The target is holo-[acyl-carrier-protein] synthase, the enzyme that attaches a phosphopantetheine arm to acyl carrier protein. Its site is largely helical, with adjoining loops, and mixes basic side chains with hydrophobic and small polar ones. The binder is a 119-residue nanobody, and both chains are numbered sequentially rather than by an antibody scheme.

Target sequence: MIQGIGVDIIKIERIKKAIERSGKGFIDRVFTIGEQNYCLSMKNKFQHFAVRFAAKEAVLKTFGLGWNSISWKSIEVVNDENGSPMVILHGKIKTVSPGKMFISLSHFEEYAIAFVILEKS

Starting nanobody: QVQLVESGGGLVQAGGSLRLSCGASGTTVSSYDMGWYRQASGKQRELVASIFTDGGTDYADSVKGRFTISRDNAKNTVYLQMNSLKPEDTAVYYCKADDTKDPDGDDYWGQGTQVTVSS

Folding the sequences together gives this model.
């Protein structure tokens, strides 16, 4: 049964500006070391950071907006061997997410979008 | 007013262990994402371990399996247990507190503690 849906769209320029203004401070605050390594290895690094930022927002929306004291890094986007995105949850958010998450990521020109479905088993 | 003070550094032989401590004042460590960074001579400061406000952890590949970050809320202290130390781990180690409420918010740093690993 679908328990929640989250979508978020963001201008890639917003993330680029945040990174240019704050540098490693912003990156270290929002993204796991694994996410950073992946994005920094990519030609279009700001696009990859932006879509992960949108993914974290979309995941939060699936929980019905009751969240306090959650780290941005507790929601991690990884890619499997086929390049498909997946969500890994860390910390307390893992215990309140009893279901399975499905994620799709896309970008077009200056925008990045993330779509998340939470399915309770 | 957040202040962080690192301790526990020193000289240790390769293969040995050290435990670094980061004591906080002016706040509670559980209100922040806490991290350990290191800076070797002539190199940029790098993140080696983090513990999140909600208990999650993250490690650099170079220390995974050897280092463990932990938090003791009663003592308002964050620890870095460093096992199987290598000469490459030689650096000044810094504690950092990140505000999770604002991704553009301020961060706080300790003064650093030297770790030297002899071969």
């Amino acid at each position: 049964m679908i328990q929640g849906i989250g979508v978020d769209i963001i201008k890639i320029e917003r993330i680029k500006k945040a990174i240019e203004r704050s540098g490693k401070g912003f990156i270290d605050r929002v993204f796991t070391i694994g996410e950073q390594n992946y994005c920094l290895s990519m030609k279009n690094k700001f696009q990859h950071f932006a879509v992960r930022f949108a993914a974290k927002e979309a995941v939060l929306k699936t929980f019905g907006l009751g969240w306090n004291s959650i780290s941005w890094k507790s929601i991690e986007v990884v890619n499997d061997e086929n390049g498909s995105p997946m969500v890994i949850l860390h910390g307390k958010i893992k215990t309140v997410s009893p279901g399975k998450m499905f994620i799709s990521l896309s970008h077009f020109e200056e925008y990045a979008i993330a779509f998340v479905i939470l399915e309770k088993s | 007013q957040v202040q962080l003070v690192e301790s526990g550094g020193g000289l240790v032989q390769a293969g040995g262990s050290l435990r670094l401590s980061c004591g906080a004042s002016g706040t509670t460590v559980s209100s922040y994402d806490m991290g350990w960074y290191r800076q070797a001579s002539g190199k940029q400061r790098e993140l080696v371990a983090s513990i999140f406000t909600d208990g999650g952890t993250d490690y650099a590949d170079s220390v995974k399996g050897r280092f463990t970050i932990s938090r003791d809320n009663a003592k308002n202290t964050v620890y870095l247990q460093m096992n199987s130390l290598k000469p490459e781990d030689t650096a000044v180690y810094y504690c950092k507190a990140d505000d999770t409420k604002d991704p553009d918010g301020d961060d706080y740093w300790g003064q650093g503690t030297q770790v030297t690993v002899s071969s």

At the outset, the binder's CDR2 lies against target residues T32, I33, S69, S71, K73, S74 and K92, while its CDR3 meets R21, F26, R29 and W72. All structures and outcomes here are computed predictions, untested by experiment.

## Round 1: D58E/D104E

Binder D58, in CDR2, rests on target T32 and I33, and binder D104, in CDR3, pairs with target R21. With D58E/D104E introduced, predicted affinity rises, and this becomes the running best. E58 forms a salt bridge to target K73 as binder D33 loses its own. E104 keeps R21 and adds packing on target A18 and F26, while binder D107 gains a salt bridge to target R29. Longer reach may help, though neither mutation can be credited alone.

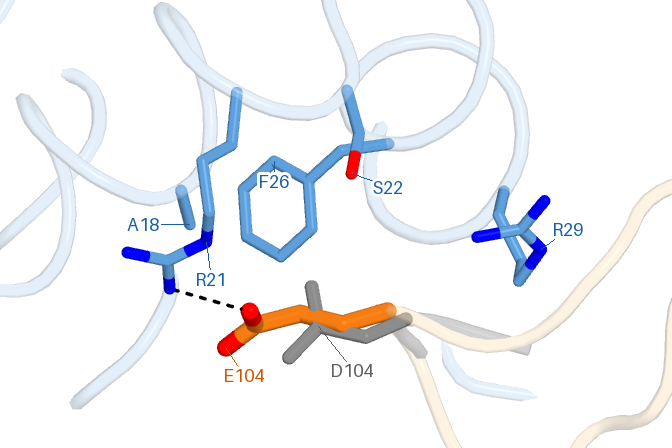
D104E near target A18, R21 and F26, with the old side chain gray, the new one orange and target residues blue. Each close-up shows one of several predicted models, with close polar atoms joined by dashes; only those that persist from model to model count as bonds in the text.

## Round 2: F52W

Binder F52, in CDR2, lies on target S71, K73 and S74. With F52W, the modelled interaction is essentially undisturbed, and phenylalanine stays. Tryptophan keeps these partners and reaches target H90, so a larger ring apparently fits without adding much.

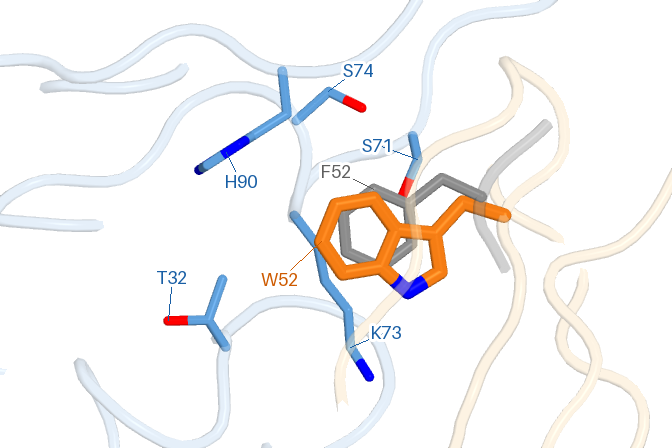
F52W beside target S71, K73, S74 and H90.

## Round 3: D99R/D106L

Binder D99 and D106, in CDR3, only graze target R29. The short version for D99R/D106L: likely worse binding, so both aspartates remain. R99 finds no lasting partner and L106 stays peripheral. Making the loop less negative beside an arginine plausibly costs attraction even without close contact.

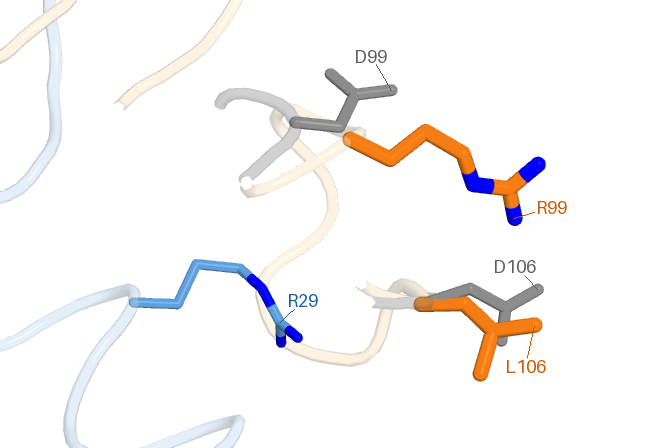
D99R/D106L near target R29.

## Round 4: D33N/D102N

Binder D33, in CDR1, hydrogen-bonds to target S71, while binder D102, in CDR3, skirts target R29. Relative to the running best, D33N/D102N greatly weakens the predicted association and is discarded. The pose shifts: N33 bonds to the target's W67 backbone, and binder framework residues Y37 and L47 lose target D28 and I33. One or both charges may help orient the nanobody.

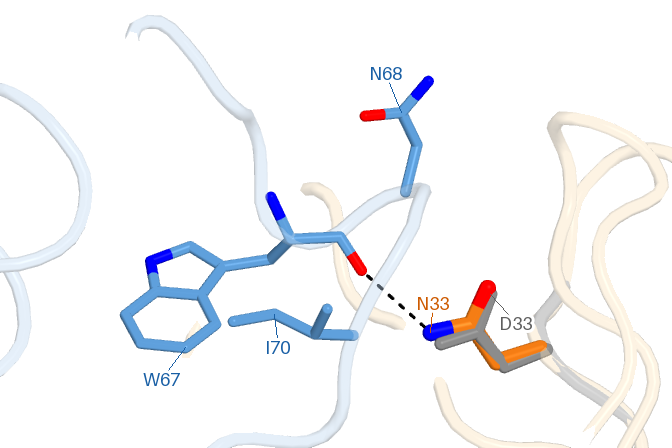
D33N near target W67, N68 and I70, with the old binder laid onto the new pose.

## Round 5: Y59G

Binder Y59, in CDR2, only brushes target I33. With Y59G introduced, computed affinity holds steady, and the running best stands. Glycine is equally marginal, suggesting that the ring contributes little to the interface.

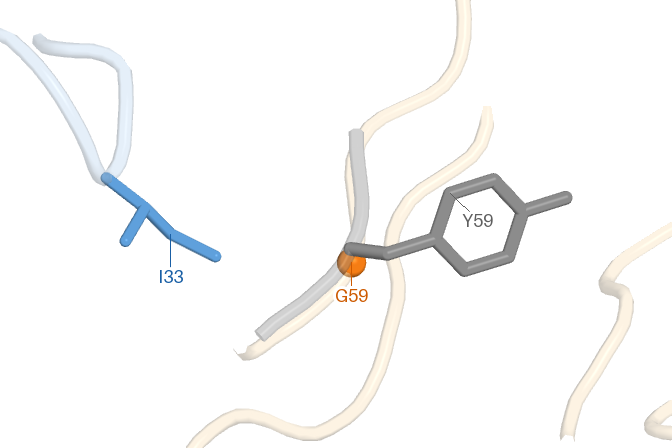
Y59G near target I33.

## Round 6: E58Y

Binder E58 packs against target I33 and K73, bonding to the backbone of the first and the charge of the second. Due to E58Y, the predicted interaction is severely undermined, and glutamate stays. No reliable pose emerges, so lost charge and excess bulk are only possible explanations.

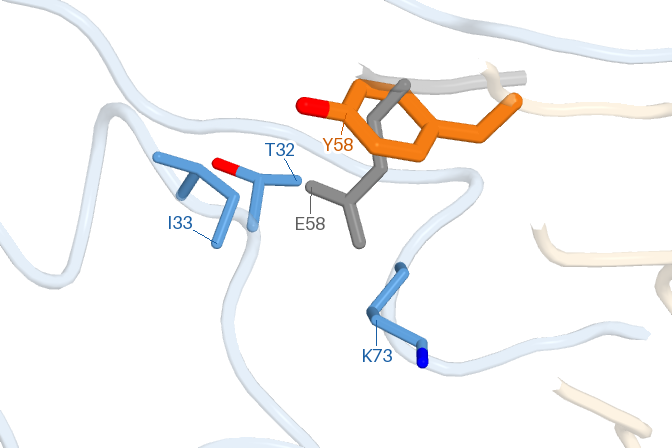
E58Y with target T32, I33 and K73.

## Round 7: F52I

Binder F52 covers target S71, K73 and S74. The short version for F52I: likely worse binding, and it is not kept. Isoleucine touches the same residues, but nearby binder D54 loses its hydrogen bonds to target S74 and K92. A flat ring, whether phenylalanine or tryptophan, may seat CDR2 better than a branched chain.

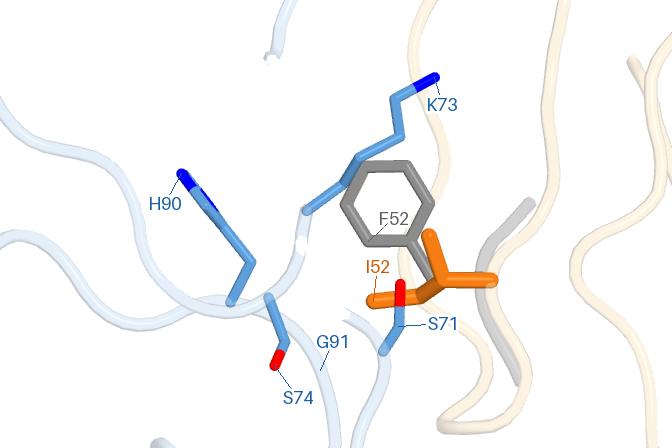
F52I beside target S71, K73 and S74.

## Round 8: D98S/G105Y

Both CDR3 residues hold target R29, D98 by packing and a salt bridge, G105 through its backbone. Relative to the running best, D98S/G105Y does not appreciably alter the predicted association and is set aside. The salt bridge goes, but S98 still packs and Y105 keeps the backbone bond. New packing by binder D107 on R29 may compensate.

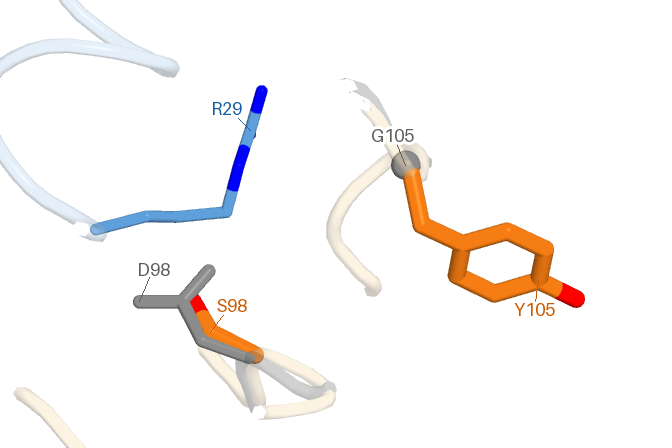
D98S/G105Y around target R29.

## Round 9: G56P/G105F

Binder G56, in CDR2, sits at the edge of target H90 and G91, and binder G105 bonds to target R29. With G56P/G105F introduced, predicted affinity falls sharply, and both glycines remain. P56 packs on H90 and G91, but F105 loses the R29 bond and binder D54 its backbone bond to target K92. Since position 105 tolerated tyrosine, proline distorting CDR2 is a reasonable but unproven suspect.

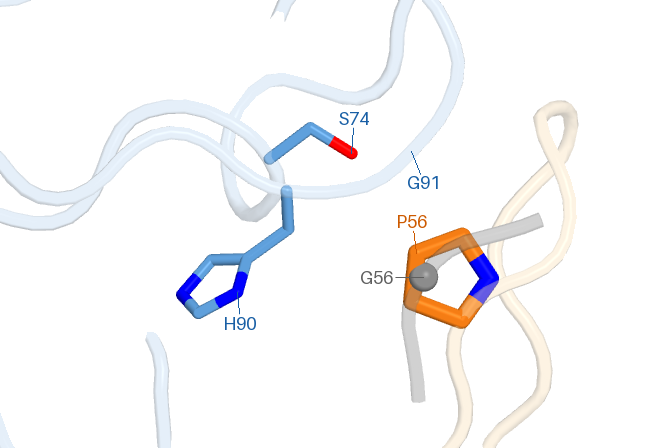
G56P beside target S74, H90 and G91.

## Round 10: E104Y

Binder E104 pairs with target R21 and leans on A18 and F26. With E104Y, the computed interaction is about as strong as before, and glutamate is retained. Tyrosine preserves that packing and trades the salt bridge for a hydrogen bond to target R14, apparently an even exchange.

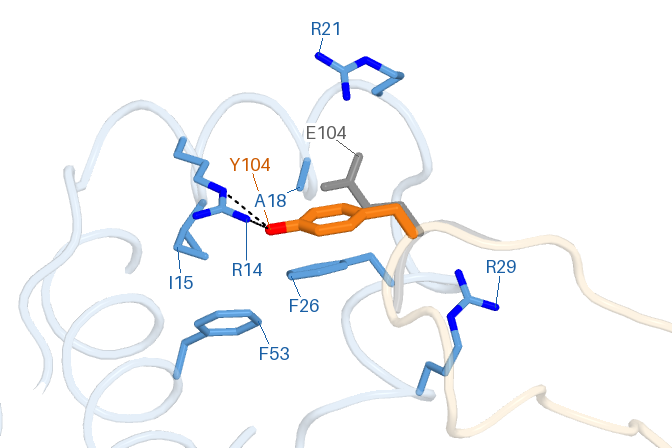
E104Y among target R14, A18, R21 and F26.

## Round 11: T53I

Binder T53, in CDR2, makes only glancing contact with target S69, I70 and S71 in the running best. The short version for T53I: likely better binding, and it is carried forward. Isoleucine packs on I70 and S71, while binder D54 gains contact with I70 and another bond to the target's K92 backbone. A larger nonpolar side chain probably fits this loop more snugly.

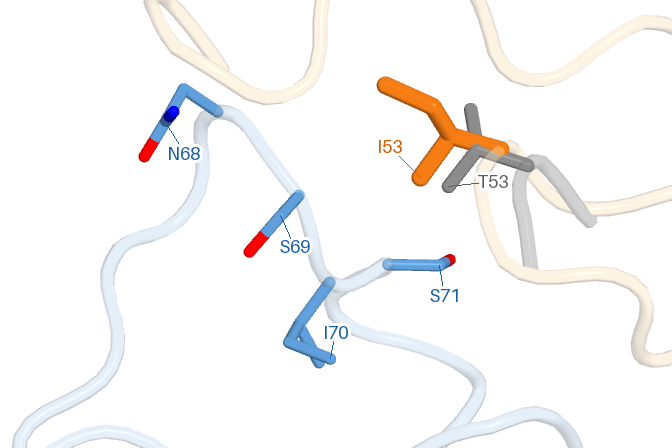
T53I against target S69, I70 and S71.

## Round 12: D107N

Binder D107, in CDR3, forms a salt bridge with target R29. Relative to the running best, D107N leaves the predicted association much the same and is not adopted. Asparagine hardly reaches R29, but binder D98 resumes its salt bridge there, suggesting that these acids can substitute for each other.

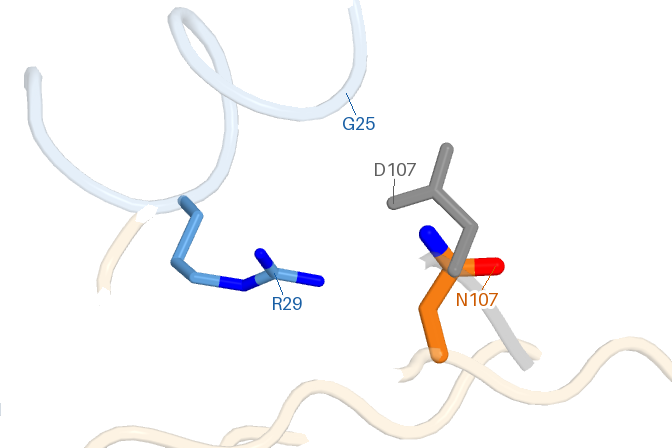
D107N near target G25 and R29.

## Round 13: D54Y

Binder D54 touches target I70 and hydrogen-bonds to S74 and the backbones of S71 and K92. With D54Y introduced, predicted affinity drops steeply, and aspartate stays. The complex cannot be placed with confidence, but a bulky ring seems unlikely to reproduce this compact polar network.

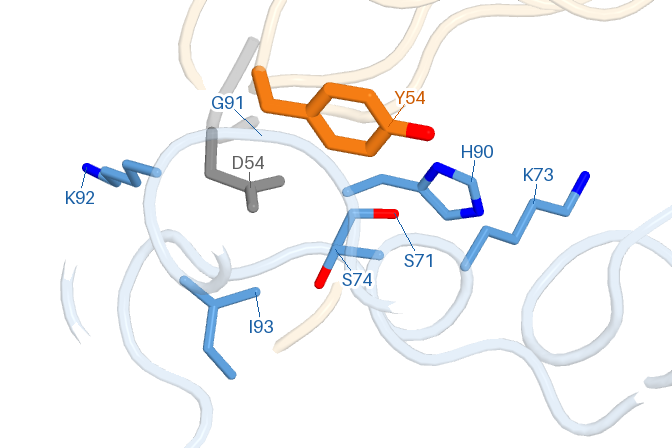
D54Y with target S71, S74 and K92.

## Round 14: T100G

Binder T100, in CDR3, hydrogen-bonds to the target's W67 backbone and, through its own backbone, to W72. Due to T100G, the modelled interaction is reinforced, giving a new running best. The W67 bond disappears, but G100 bonds backbone to backbone with W72. Binder K101 also bonds to W72, and binder P103 gains packing on target F26 and V30. Glycine's flexibility may let the loop settle closer.

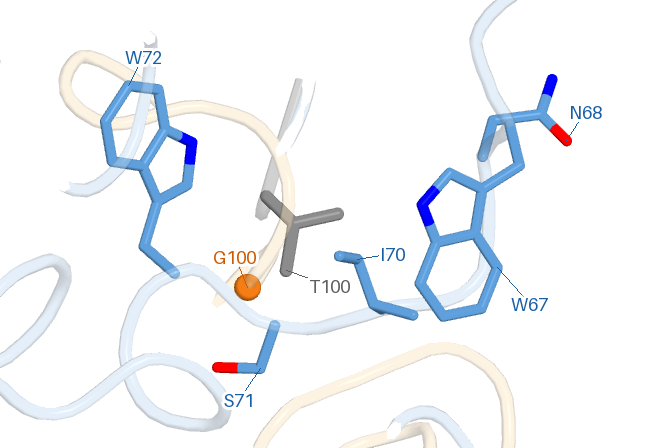
T100G near target W67, I70 and W72.

## Round 15: P103I

Binder P103, in CDR3, nestles among target F26, V30, F53 and W72, and its backbone bonds to R29. The short version for P103I: likely worse binding, so proline stays. Isoleucine keeps all these contacts, yet binder G100 and K101 lose their bonds to W72. Proline probably shapes the loop as well as filling the pocket.

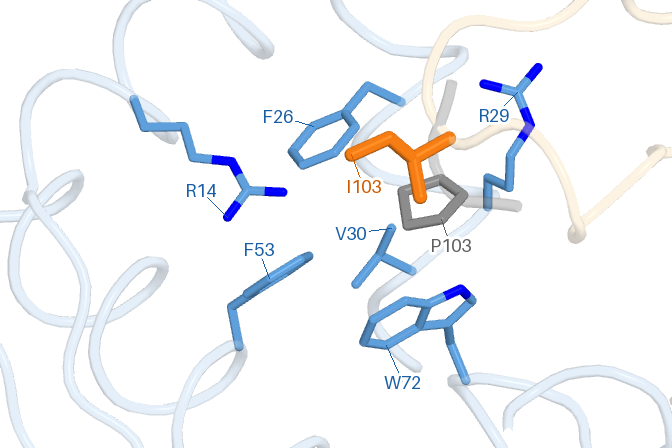
P103I among target F26, V30, F53 and W72.

## Round 16: P103F

The same proline, in the same hydrophobic pocket, now becomes aromatic. Relative to the running best, P103F weakens the predicted association and is dropped. The ring reaches target A18 but loses V30 and W72, and binder K101 leaves target N68. Again, extra hydrophobic bulk seems a poor substitute for proline's shape.

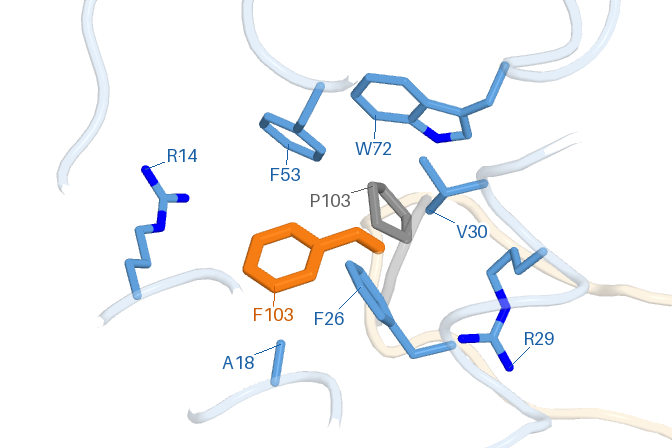
P103F among target A18, F26, V30, F53 and W72.

## Round 17: G105Q/D107Y

Binder G105 and D107 hold target R29 by a backbone bond and a salt bridge, respectively. With G105Q/D107Y introduced, computed affinity falls sharply, and neither is kept. Both links vanish, as do the bonds from binder G100 and K101 to target W72, although binder D98 pairs with R29. Each position tolerated other changes earlier, so this particular combination may unsettle CDR3.

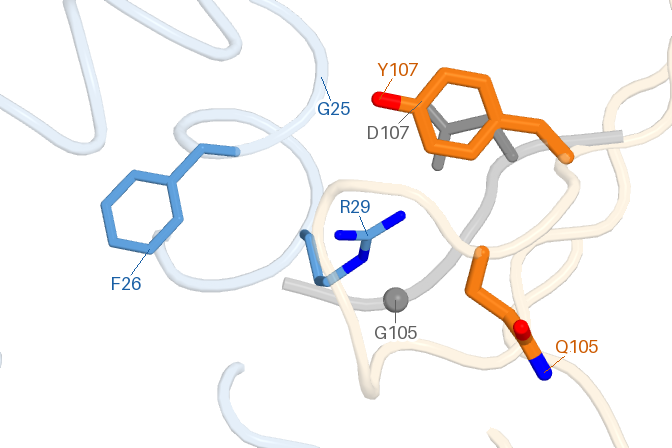
G105Q/D107Y near target G25, F26 and R29.

## Round 18: F52Y/G56S

Binder F52 now covers target S71, K73, S74 and H90, while binder G56 borders H90 and G91. Due to F52Y/G56S, the predicted interaction is badly undermined, and the running best stands. Y52 retains only K73, binder E58 loses that lysine to binder D33, and binder D54 loses its backbone bond to target K92. The added hydroxyl at 52 or the loss of glycine could each displace CDR2.

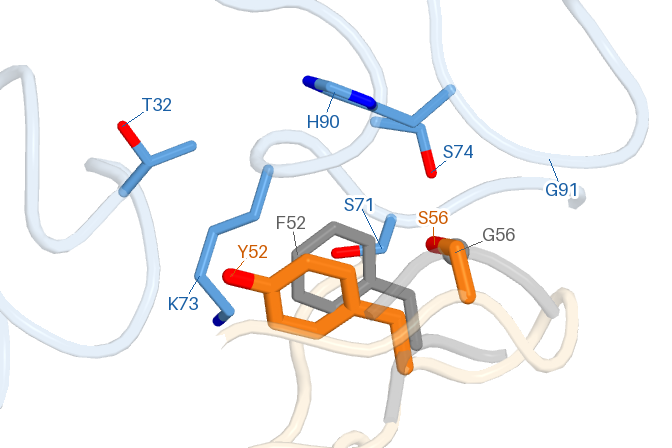
F52Y/G56S near target S71, K73, S74, H90 and G91.

## Round 19: Y59R/G100A

Binder Y59 lies at the fringe of target I33, and binder G100 bonds to the target's W72 backbone. The short version for Y59R/G100A: likely worse binding, and the pair is rejected. R59 remains peripheral, while A100 loses the W72 bond. Even a methyl group may hinder this close approach, although the new positive charge could also contribute.

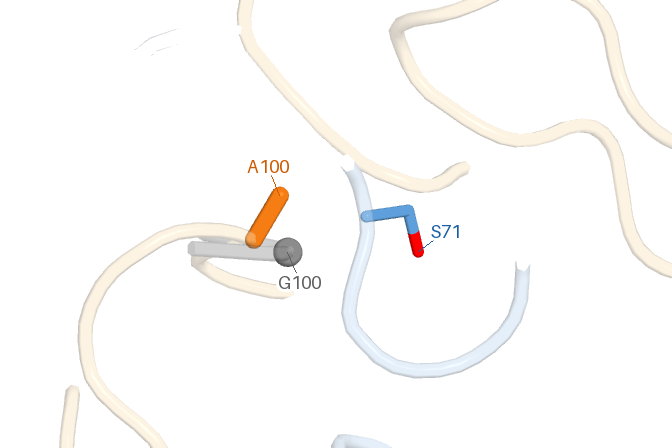
G100A near target S71.

## The resulting design

The best design overall carries T53I/D58E/T100G/D104E. It is predicted to bind far better than the starting nanobody, with a confidently modelled interface.

Final sequence: QVQLVESGGGLVQAGGSLRLSCGASGTTVSSYDMGWYRQASGKQRELVASIFIDGGTEYADSVKGRFTISRDNAKNTVYLQMNSLKPEDTAVYYCKADDGKDPEGDDYWGQGTQVTVSS

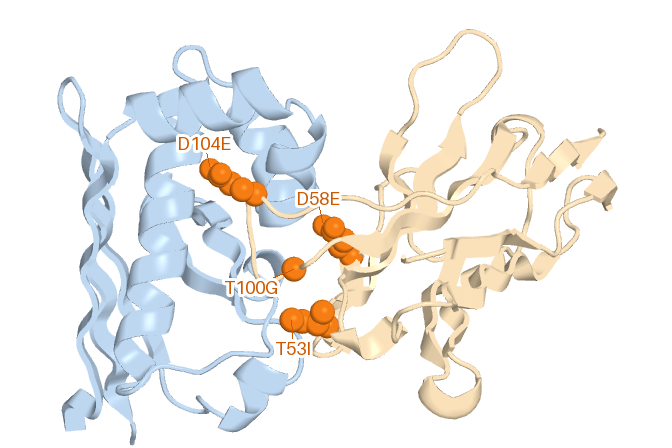
The final complex, with the target pale blue, the binder pale orange and side chains that differ from the start as orange spheres.

## What this target wants

Along the target's S69 to S74 stretch, the predictions favor a CDR2 with phenylalanine or tryptophan at 52, isoleucine at 53 and aspartate at 54, which also ties down target K92. Glutamate at 58 spans target I33 and K73. Binder D33 bonds to target S71, and framework residues Y37 and L47 rest on target D28 and I33.

In CDR3, they favor glycine at 100 for backbone bonding to target W72, and proline at 103 for the pocket of F26, V30, F53 and W72. The loop does best kept acidic near target R21 and R29, although individual salt bridges from 98, 104 and 107 appear replaceable.

They disfavor tyrosine at binder 54 or 58, isoleucine at 52, and larger hydrophobic residues at 103. On the weaker evidence of paired mutations, they also caution against replacing G56, removing several acids at once, or changing 105 and 107 together.